# An antibody Fv against the acyl carrier protein of Nitrosomonas marina

Target sequence: MSANKVVKGILSEKLGVDRRSIRMESRIGDDLGADSLKYLEIIIALESGLDIRIEDADAEKVVTVRDLLDVVRNEVDLKRQAKAA

Starting antibody: VH: QVQLVQSGAEVKKPGSSVKVSCKASGGTFSDYRIGWVRQAPGQGLEWVGSVNPLFGVPNYARKFQGRVTITADKSSNIAYMELTSLRFEDTAVYYCARQVFGISLSDPSHKYIYVDVWGQGTTVTVSS VL: QSALTQPPSASGSPGQSVTISCTGTYNDGRKLNFVSWYQQHAGKVPKLMIFEDSKRPSGVPDRFSGSKSGNTASLTVSGLQAEDEADYYCSSRAGGPTDVVFGGGTKLTVL

Predicted structure:
């Protein structure tokens, strides 16, 4: 399952928004309605779901869905590279 | 109120494989992983690994890498642990457990992991 | 990659208090993460008693309490009763993102 589908699925579930309305430019707070606690729940769901670690510094820089997807993809790629070594 | 029900006891020969199932009833959510913990006779609890039942992404403790496969079937709400190349020291009770990821806003680390619901255990005996 | 060290045994008389320790063994000065505690009666499945260092799940009596100071977590059982005789395990997240580690366990005997 692609990182894009996982991220959108978790955002839809946690925020109660239609998956089809989530755009790459959507702002997770302002457009999709995440408060600080809900955002942490989204981060934890991604870490748990994908068996990755998202550093607080990286999570704090996220504004849009695209930003979140980029962080997730980077961590998944690093995990894949480590496994292939 | 989630319940985890495991498959029955197994008796296996050295060098063979065992596959234990764990069915979740009463709920399942993307926030939880299904973990596996084993306990050899008279010994403590030992983490084996886990899987996310929604996405099927596993993680294995280093000791078991190469011999264990942990999978999940989302449609049936069943997780599986398969252990290969069985040895006498693999004789143990194998538990599945629901892994919970929590948030604490009162502490700077604010993310933690525990298990809250345990299956009844499956005894695997490896004997010749 | 942490190890959790518990004393192998503890004991107390009915009505007294017993404290079981759980110490993280790191060489690099890292703090012990949030700790959970599990009770296991002989031949039974483990049961969660404490999570997030000090919180009790519903149904766990308040005579079970948890705390953490520095690199050591503690489970205190006050008003000790015969049914408290069991093995007790601490647990915390390990080095990997979803990894868990358990302490070696403490056998609590009620005298």
């Amino acid at each position: 399952m692609s990182a894009n589908k996982v991220v959108k699925g978790i955002l839809s579930e946690k925020l109660g928004v239609d998956r089809r309305s989530i755009r790459m430019e959507s702002r997770i707070g302002d457009d999709l309605g995440a408060d600080s606690l809900k955002y942490l729940e989204i981060i934890i769901a991604l870490e748990s779901g994908l068996d990755i670690r998202i550093e607080d510094a990286d999570a704090e820089k996220v504004v849009t869905v695209r930003d979140l997807l980029d962080v997730v993809r980077n961590e998944v790629d690093l995990k894949r590279q480590a496994k292939a070594a | 109120q989630v319940q985890l029900v495991q498959s029955g006891a197994e008796v296996k020969k050295p060098g063979s494989s065992v596959k234990v199932s764990c069915k979740a009833s009463g709920g399942t959510f993307s926030d939880y992983r299904i973990g596996w913990v084993r306990q050899a006779p008279g010994q403590g609890l030992e983490w084996v690994g886990s899987v996310n039942p929604l996405f099927g992404v596993p993680n294995y403790a280093r000791k078991f890498q190469g011999r264990v496969t942990i999978t999940a079937d989302k449609s049936s709400n069943i997780a599986y642990m398969e252990l290969t190349s069985l040895r006498f020291e693999d004789t143990a009770v194998y538990y599945c457990a629901r892994q919970v990821f929590g948030i604490s806003l009162s502490d700077p680390s604010h993310k933690y992991i525990y298990v809250d619901v345990w299956g009844q255990g499956t005894t695997v005996t490896v004997s010749s | 990659q942490s190890a959790l060290t518990q004393p192998p045994s503890a004991s107390g008389s009915p009505g007294q208090s017993v404290t079981i320790s759980c110490t993280g063994t790191y060489n690099d000065g890292r703090k012990l993460n949030f700790v959970s505690w599990y009770q296991q009666h002989a031949g039974k499945v483990p049961k969660l008693m404490i999570f997030e260092d000090s919180k009790r799940p519903s149904g766990v009596p308040d005579r079970f309490s948890g705390s953490k100071s520095g690199n050591t977590a503690s489970l205190t059982v006050s008003g000790l009763q015969a049914e408290d005789e069991a093995d007790y395990y601490c647990s915390s997240r390990a080095g990997g993102p979803t990894d868990v580690v358990f302490g070696g366990g403490t056998k609590l005997t009620v005298l």

The site combines a hydrophobic helical surface, around Leu40 and Ile44, with a stretch from Glu47 to Asp56 that offers charged side chains and backbone groups. Met1, Val6 and Ile10 form another nonpolar patch. The heavy-chain loops and CDR-L3 cover these surfaces.

Antibody residues carry the prefix H: (heavy) or L: (light) and are numbered sequentially along each chain; target residues have no prefix. All structures and binding effects described here are predictions, and none has been measured. Each variant is built on and compared with the reference, the best design up to that point.

## 1. H:N52F

In CDR-H2, H:Asn52 rests against Gly49. The change to phenylalanine is predicted to impair binding severely, and the variant has no reliable placement on the target. A ring may be hard to accommodate so near the target's backbone, at least with the rest of the antibody as it stands.

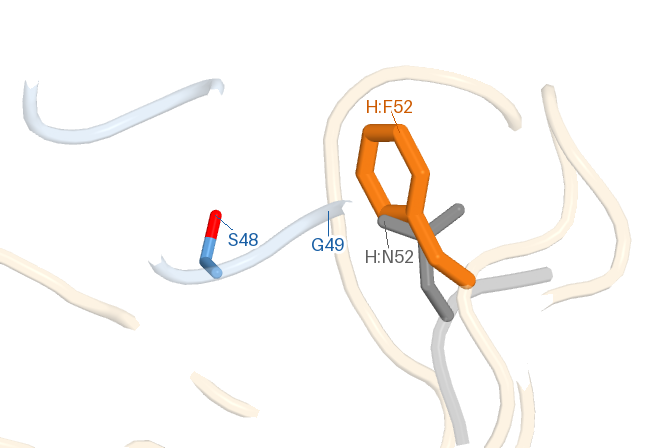
H:N52F beside Ser48 and Gly49, with the old side chain in gray, the new one in orange and target residues in blue. Here and below, any dashes link polar atoms that lie close in one sampled model; only those that persist from model to model count as bonds in the text.

## 2. H:F55V

H:Phe55, also in CDR-H2, spans Met1, Val6, Ile10 and Gly49. With valine here, the variant scores below the reference. The shorter side chain keeps Val6 and Gly49 but no longer reaches Met1 or Ile10, so it probably buries less of the nonpolar patch.

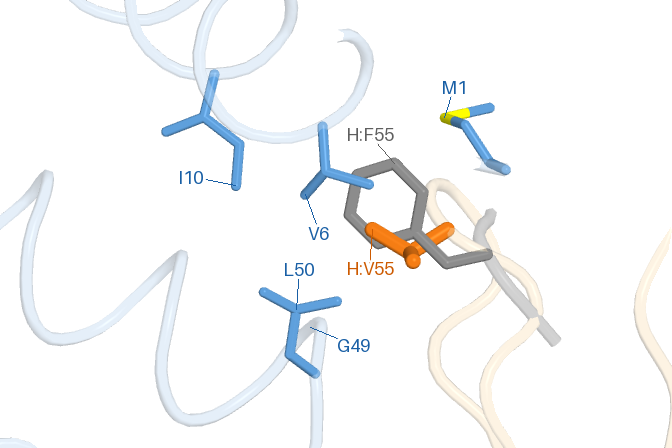
H:F55V with Met1, Val6, Ile10, Gly49 and Leu50.

## 3. H:D31L, H:N52T and L:G95K

H:Asp31 in CDR-H1 forms a salt bridge with Lys14, H:Asn52 touches Gly49, and the backbone of L:Gly95 in CDR-L3 hydrogen-bonds to Arg53. Together, the three changes score far below the reference and leave the binding geometry uncertain. Leucine cannot form the salt bridge, and lysine may bring a repelling charge near Arg53, but the effects cannot be separated.

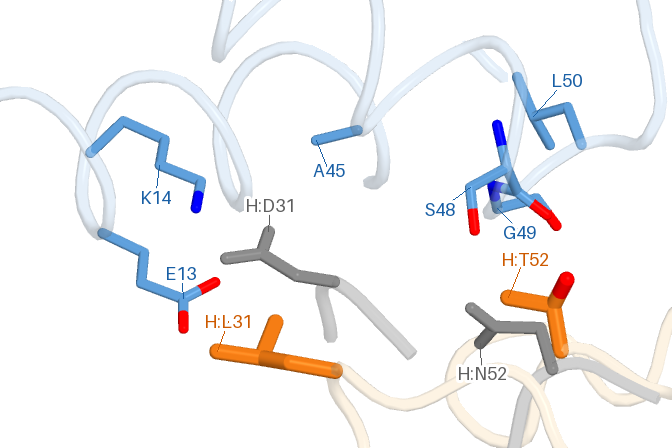
H:D31L and H:N52T, overlaid on the reference pose, near Glu13, Lys14 and Ser48 to Leu50.

## 4. L:G96N

L:Gly96 in CDR-L3 only grazes Arg53. Asparagine in its place is predicted to impair binding. It finds no lasting partner, and H:Phe101 loses its contact with Ile44. The loop may rely on glycine's backbone freedom to seat the antibody.

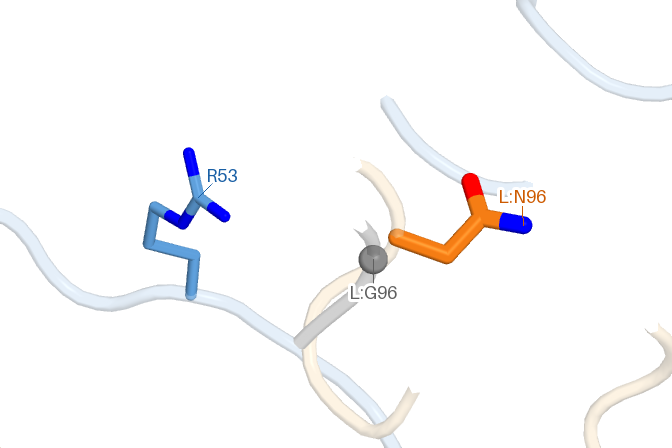
L:G96N next to Arg53.

## 5. H:N59K

H:Asn59 in CDR-H2 lies against Asp51. The lysine variant scores level with the reference, which stays in place. Lysine adds a salt bridge to Asp51, and L:Thr98 gains contact with Ser48. However, L:Asp99 now sits near the like-charged Asp51, H:Arg33 packs less against Ser48, and H:Lys111 loses its hydrogen bond to the Ile54 backbone. Gains and losses appear to cancel.

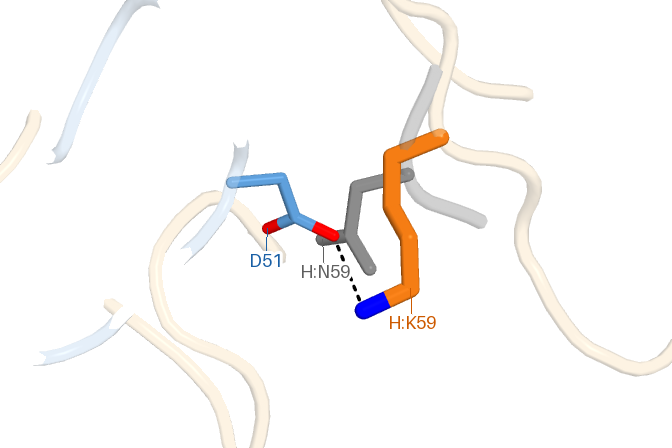
H:N59K next to Asp51.

## 6. H:N52F, H:K111R and L:D99T

H:Asn52 touches Gly49. H:Lys111 in CDR-H3 lies along Ile44, forms salt bridges with Glu47 and Asp56, and hydrogen-bonds to the Ile54 backbone. L:Asp99 in CDR-L3 has no persistent contact. This combination is predicted to improve binding, and it becomes the reference.

H:Phe52 and H:Arg111 keep their predecessors' contacts, and L:Thr99 stays clear of the target. H:Asn59 gains a hydrogen bond to Asp51 and L:Thr98 reaches Ser48, while three contacts lapse: H:Ser30 with Glu13, H:Asp31 with Lys14, and H:Phe101 with Ile44. Arginine may hold the acidic pair better, and threonine removes a negative charge from a loop facing Asp51. No single change can take the credit, but since H:N52F alone fared badly, its effect seems to depend on the others.

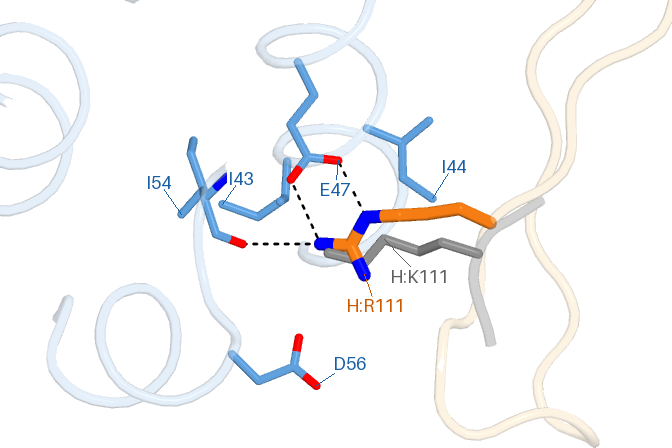
H:K111R among Ile43, Ile44, Glu47, Ile54 and Asp56.

## 7. H:N59Y, H:G102L and H:L105G

H:Asn59 hydrogen-bonds to Asp51; in CDR-H3, H:Gly102 brushes Ile44 and H:Leu105 leans on Leu37. The variant falls far below the reference, with no dependable model of the complex. Tyrosine might crowd Asp51, while moving a glycine within CDR-H3 could reshape the loop. Either or both could be responsible.

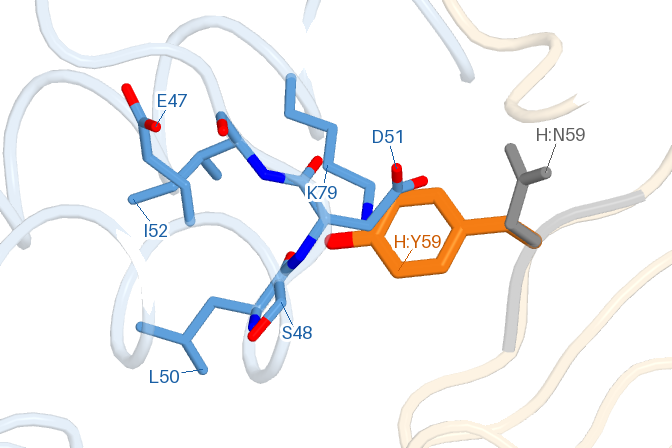
H:N59Y, overlaid on the reference pose, near Glu47, Ser48, Leu50, Asp51, Ile52 and Lys79.

## 8. H:I103F

H:Ile103 in CDR-H3 sits on Leu40 and Ile44. Phenylalanine leaves predicted binding essentially unchanged, and is not adopted here. The ring extends the contact to Leu37 and Glu41, so the helix appears to have room for it, although wider coverage brings no clear gain in this reference.

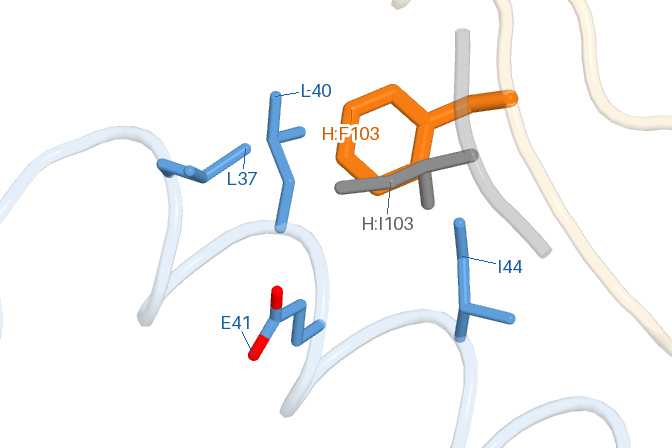
H:I103F against Leu37, Leu40, Glu41 and Ile44.

## 9. H:R33H, L:R30N and L:T98K

H:Arg33 in CDR-H1 hydrogen-bonds to the Ser48 backbone, and L:Arg30 in CDR-L1 makes no regular contact. L:Thr98 in CDR-L3 touches Ser48 and bonds to Asp51 through both backbone and side chain. The three changes are predicted to impair binding greatly, and no convincing placement emerges. Two hydrogen-bonding side chains are replaced at once, a plausible cause that cannot be pinned on either.

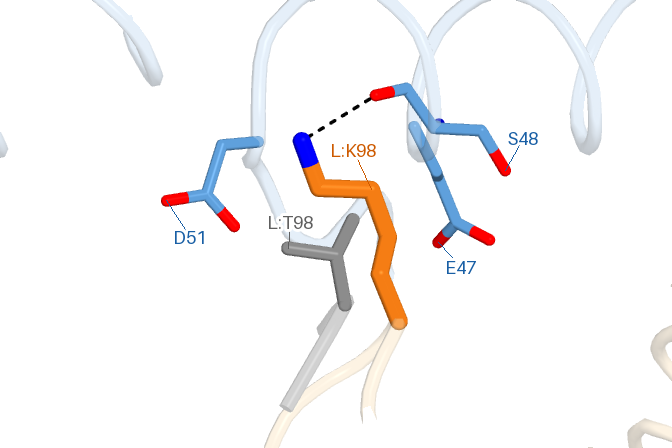
L:T98K near Glu47, Ser48 and Asp51.

## 10. H:R33Q

Here H:Arg33, the partner of the Ser48 backbone, is changed alone. The glutamine variant scores far below the reference, and its position on the target is unresolved. Glutamine can donate hydrogen bonds but, like histidine, is shorter and lacks a dependable positive charge. Arginine's reach and charge probably suit this backbone carbonyl.

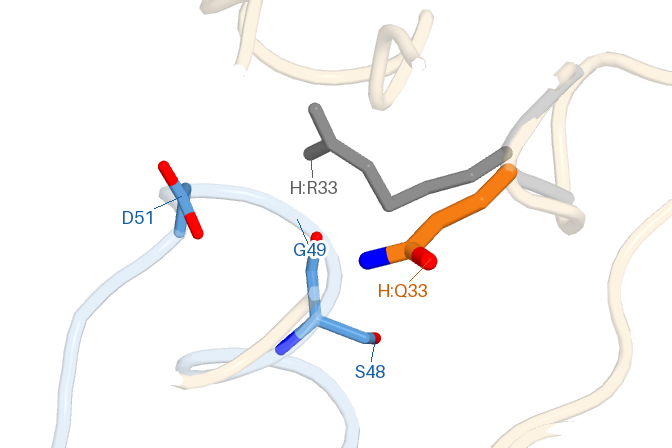
H:R33Q, overlaid on the reference pose, near Ser48, Gly49 and Asp51.

## 11. H:T28S

H:Thr28 in CDR-H1 has no sustained contact with the target. Serine makes no appreciable difference to predicted binding, and the reference is kept. It too stays away from the target, so the missing methyl group presumably matters little.

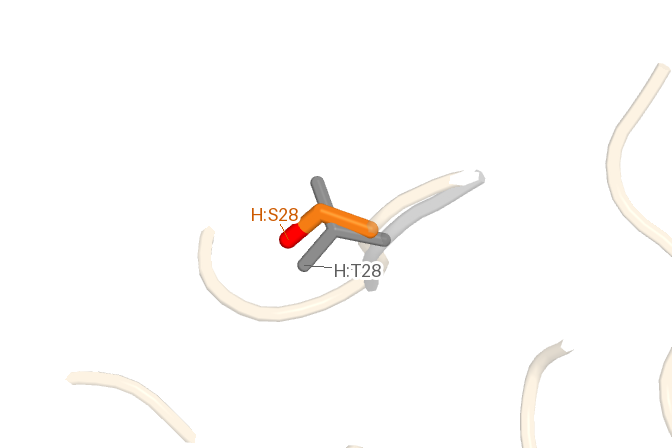
H:T28S, with no target residue close enough to draw.

## 12. H:L54E

H:Leu54 in CDR-H2 makes only glancing contact with Met1. With glutamate, the variant scores above the reference and replaces it. The contact with Met1 remains marginal, while the backbone of H:Ser109 in CDR-H3 gains a hydrogen bond to Arg53. A charged side chain may suit this apparently exposed position, but its own contacts do not explain the gain.

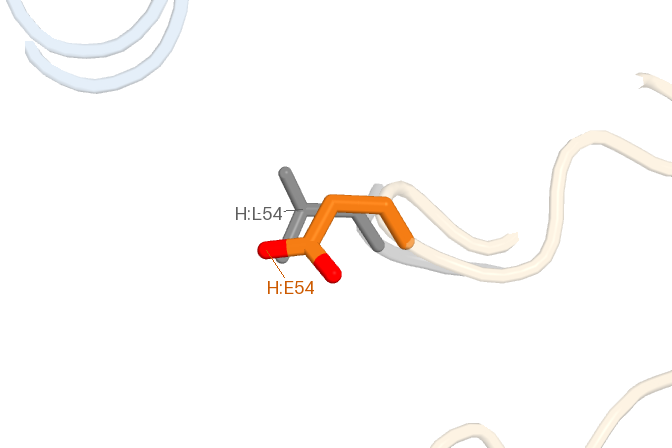
H:L54E, with no target residue near enough to show.

## 13. H:E54F

The newly adopted H:Glu54 just skims Met1. Changing it to phenylalanine is predicted to impair binding sharply. The ring makes no stable contact, so nothing local accounts for so large a drop. Glutamate ranks above both hydrophobic residues tried here, which suggests a preference for polarity or negative charge.

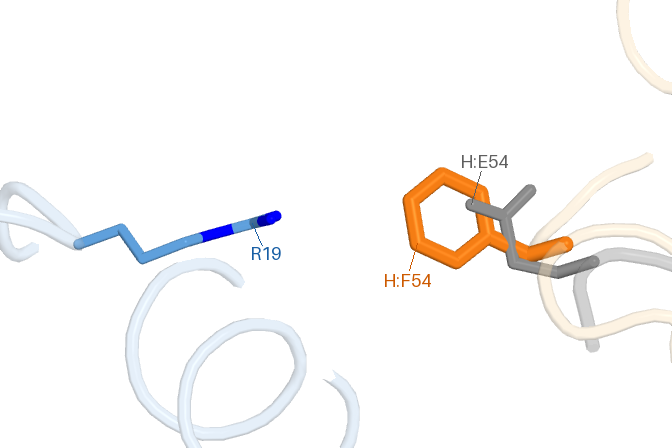
H:E54F with Arg19.

## 14. H:V57D

H:Val57 in CDR-H2 nestles against Leu50. Aspartate puts the variant far below the reference, without a trustworthy bound arrangement. A carboxylate is a poor partner for leucine, and nearby Asp51 may repel it.

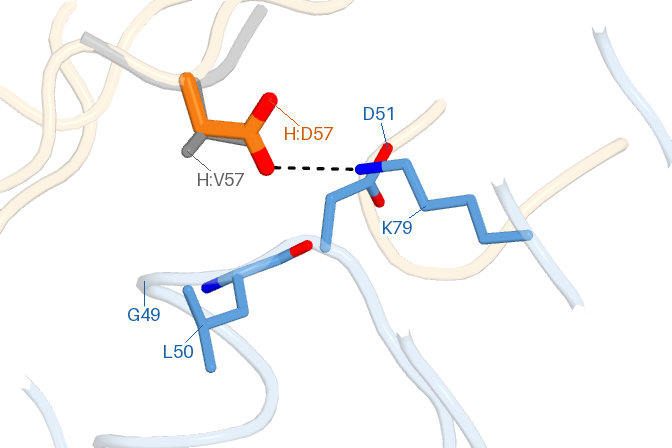
H:V57D near Gly49, Leu50, Asp51 and Lys79.

## 15. H:F52K, H:I103F and H:R111Y

H:Phe52 covers Gly49, and H:Ile103 meets Leu40 and Ile44. H:Arg111 touches Ile44 and the like-charged Arg53, pairs with Glu47 and Asp56, and bonds to the Ile54 backbone. The combination is predicted to impair binding heavily, and the complex cannot be modelled with confidence. Tyrosine cannot form the salt bridges, and lysine may bury a charge against Gly49. Both are likelier causes than H:I103F, which was tolerated alone.

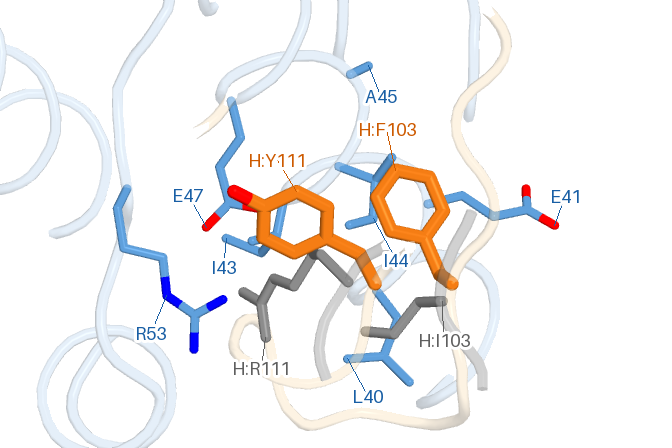
H:R111Y and H:I103F, overlaid on the reference pose, near Leu40, Glu41, Ile44, Glu47 and Arg53.

## 16. H:V57L

H:Val57, the contact for Leu50, now becomes leucine. The variant scores far below the reference. Leucine still touches Leu50, so the contacts leave the loss unexplained. With aspartate also disfavored, the position seems to need valine's compact, β-branched shape as well as its hydrophobicity.

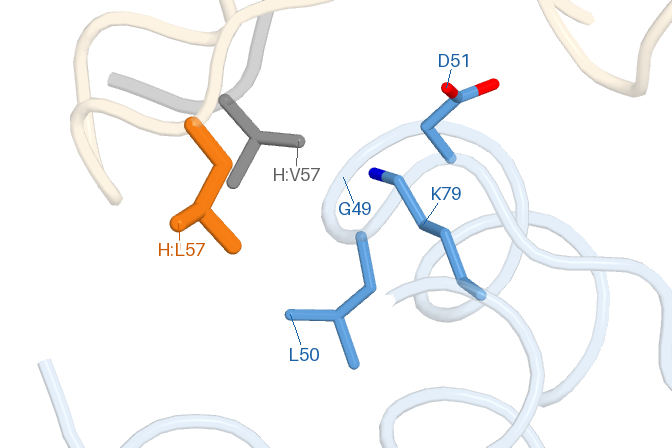
H:V57L near Gly49, Leu50, Asp51 and Lys79.

## 17. H:I103F

H:Ile103 still rests on Leu40 and Ile44, and phenylalanine is tried in a reference that now carries H:Glu54. The change is predicted to improve binding and is carried forward. The ring again spans Leu37, Leu40, Glu41 and Ile44, while H:Arg111 gives up its hydrogen bond to the Ile54 backbone. Broader packing is a plausible benefit, but the same contacts gave no gain in variant 8, so the advantage may depend on context or on variation between predictions.

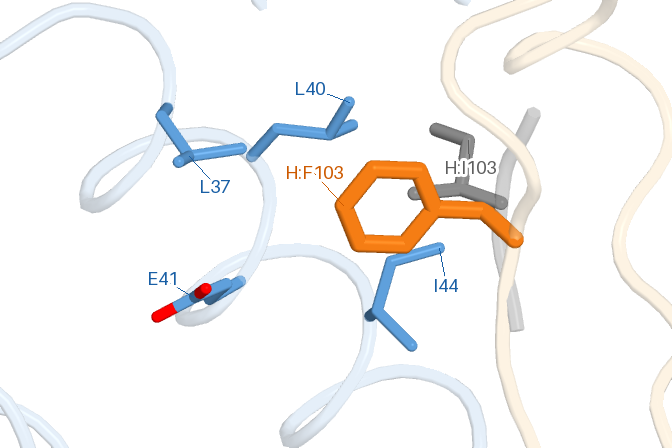
H:I103F against Leu37, Leu40, Glu41 and Ile44.

## The resulting design

Variant 17 is the best overall. It carries H:N52F, H:L54E, H:I103F, H:K111R and L:D99T, has a confidently modelled interface, and scores far above the starting antibody.

Final sequences: VH: QVQLVQSGAEVKKPGSSVKVSCKASGGTFSDYRIGWVRQAPGQGLEWVGSVFPEFGVPNYARKFQGRVTITADKSSNIAYMELTSLRFEDTAVYYCARQVFGFSLSDPSHRYIYVDVWGQGTTVTVSS VL: QSALTQPPSASGSPGQSVTISCTGTYNDGRKLNFVSWYQQHAGKVPKLMIFEDSKRPSGVPDRFSGSKSGNTASLTVSGLQAEDEADYYCSSRAGGPTTVVFGGGTKLTVL

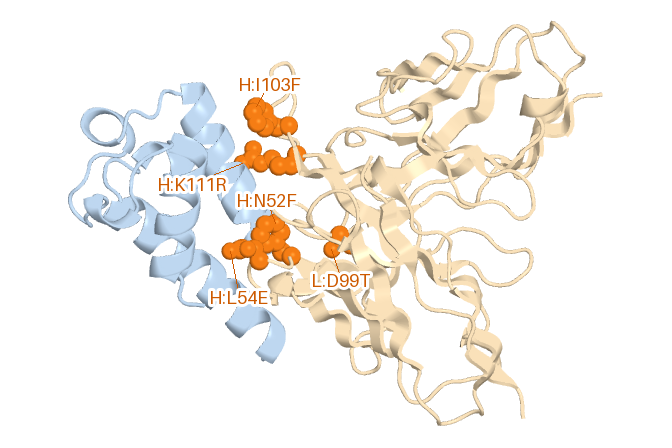
The whole final complex, with the target in pale blue, the antibody in pale orange and the changed side chains as orange spheres.

## What this target wants from a binder

The predictions favor hydrophobic cover in three places: a large ring at H:55 over Met1, Val6 and Ile10; a compact valine at H:57 against Leu50; and phenylalanines at H:101 and H:103 along the Ile44 helix, though isoleucine at H:103 can score as well. Phenylalanine at H:52, over Gly49, is favored only in the company of H:Arg111 and L:Thr99.

Among polar contacts, they favor arginine at H:33 for the Ser48 backbone and a long cationic side chain at H:111 for Glu47. H:Asn59, L:Pro97 and L:Thr98 hold the loop around Asp51. At the rim, glutamate is preferred at H:54 and glycine at L:96.

The predictions argue against shrinking H:55 or H:33, lengthening or charging H:57, and placing a hydrophobic residue at H:54. An added salt bridge or a wider contact need not raise predicted binding, so each change is best judged in the design that will carry it.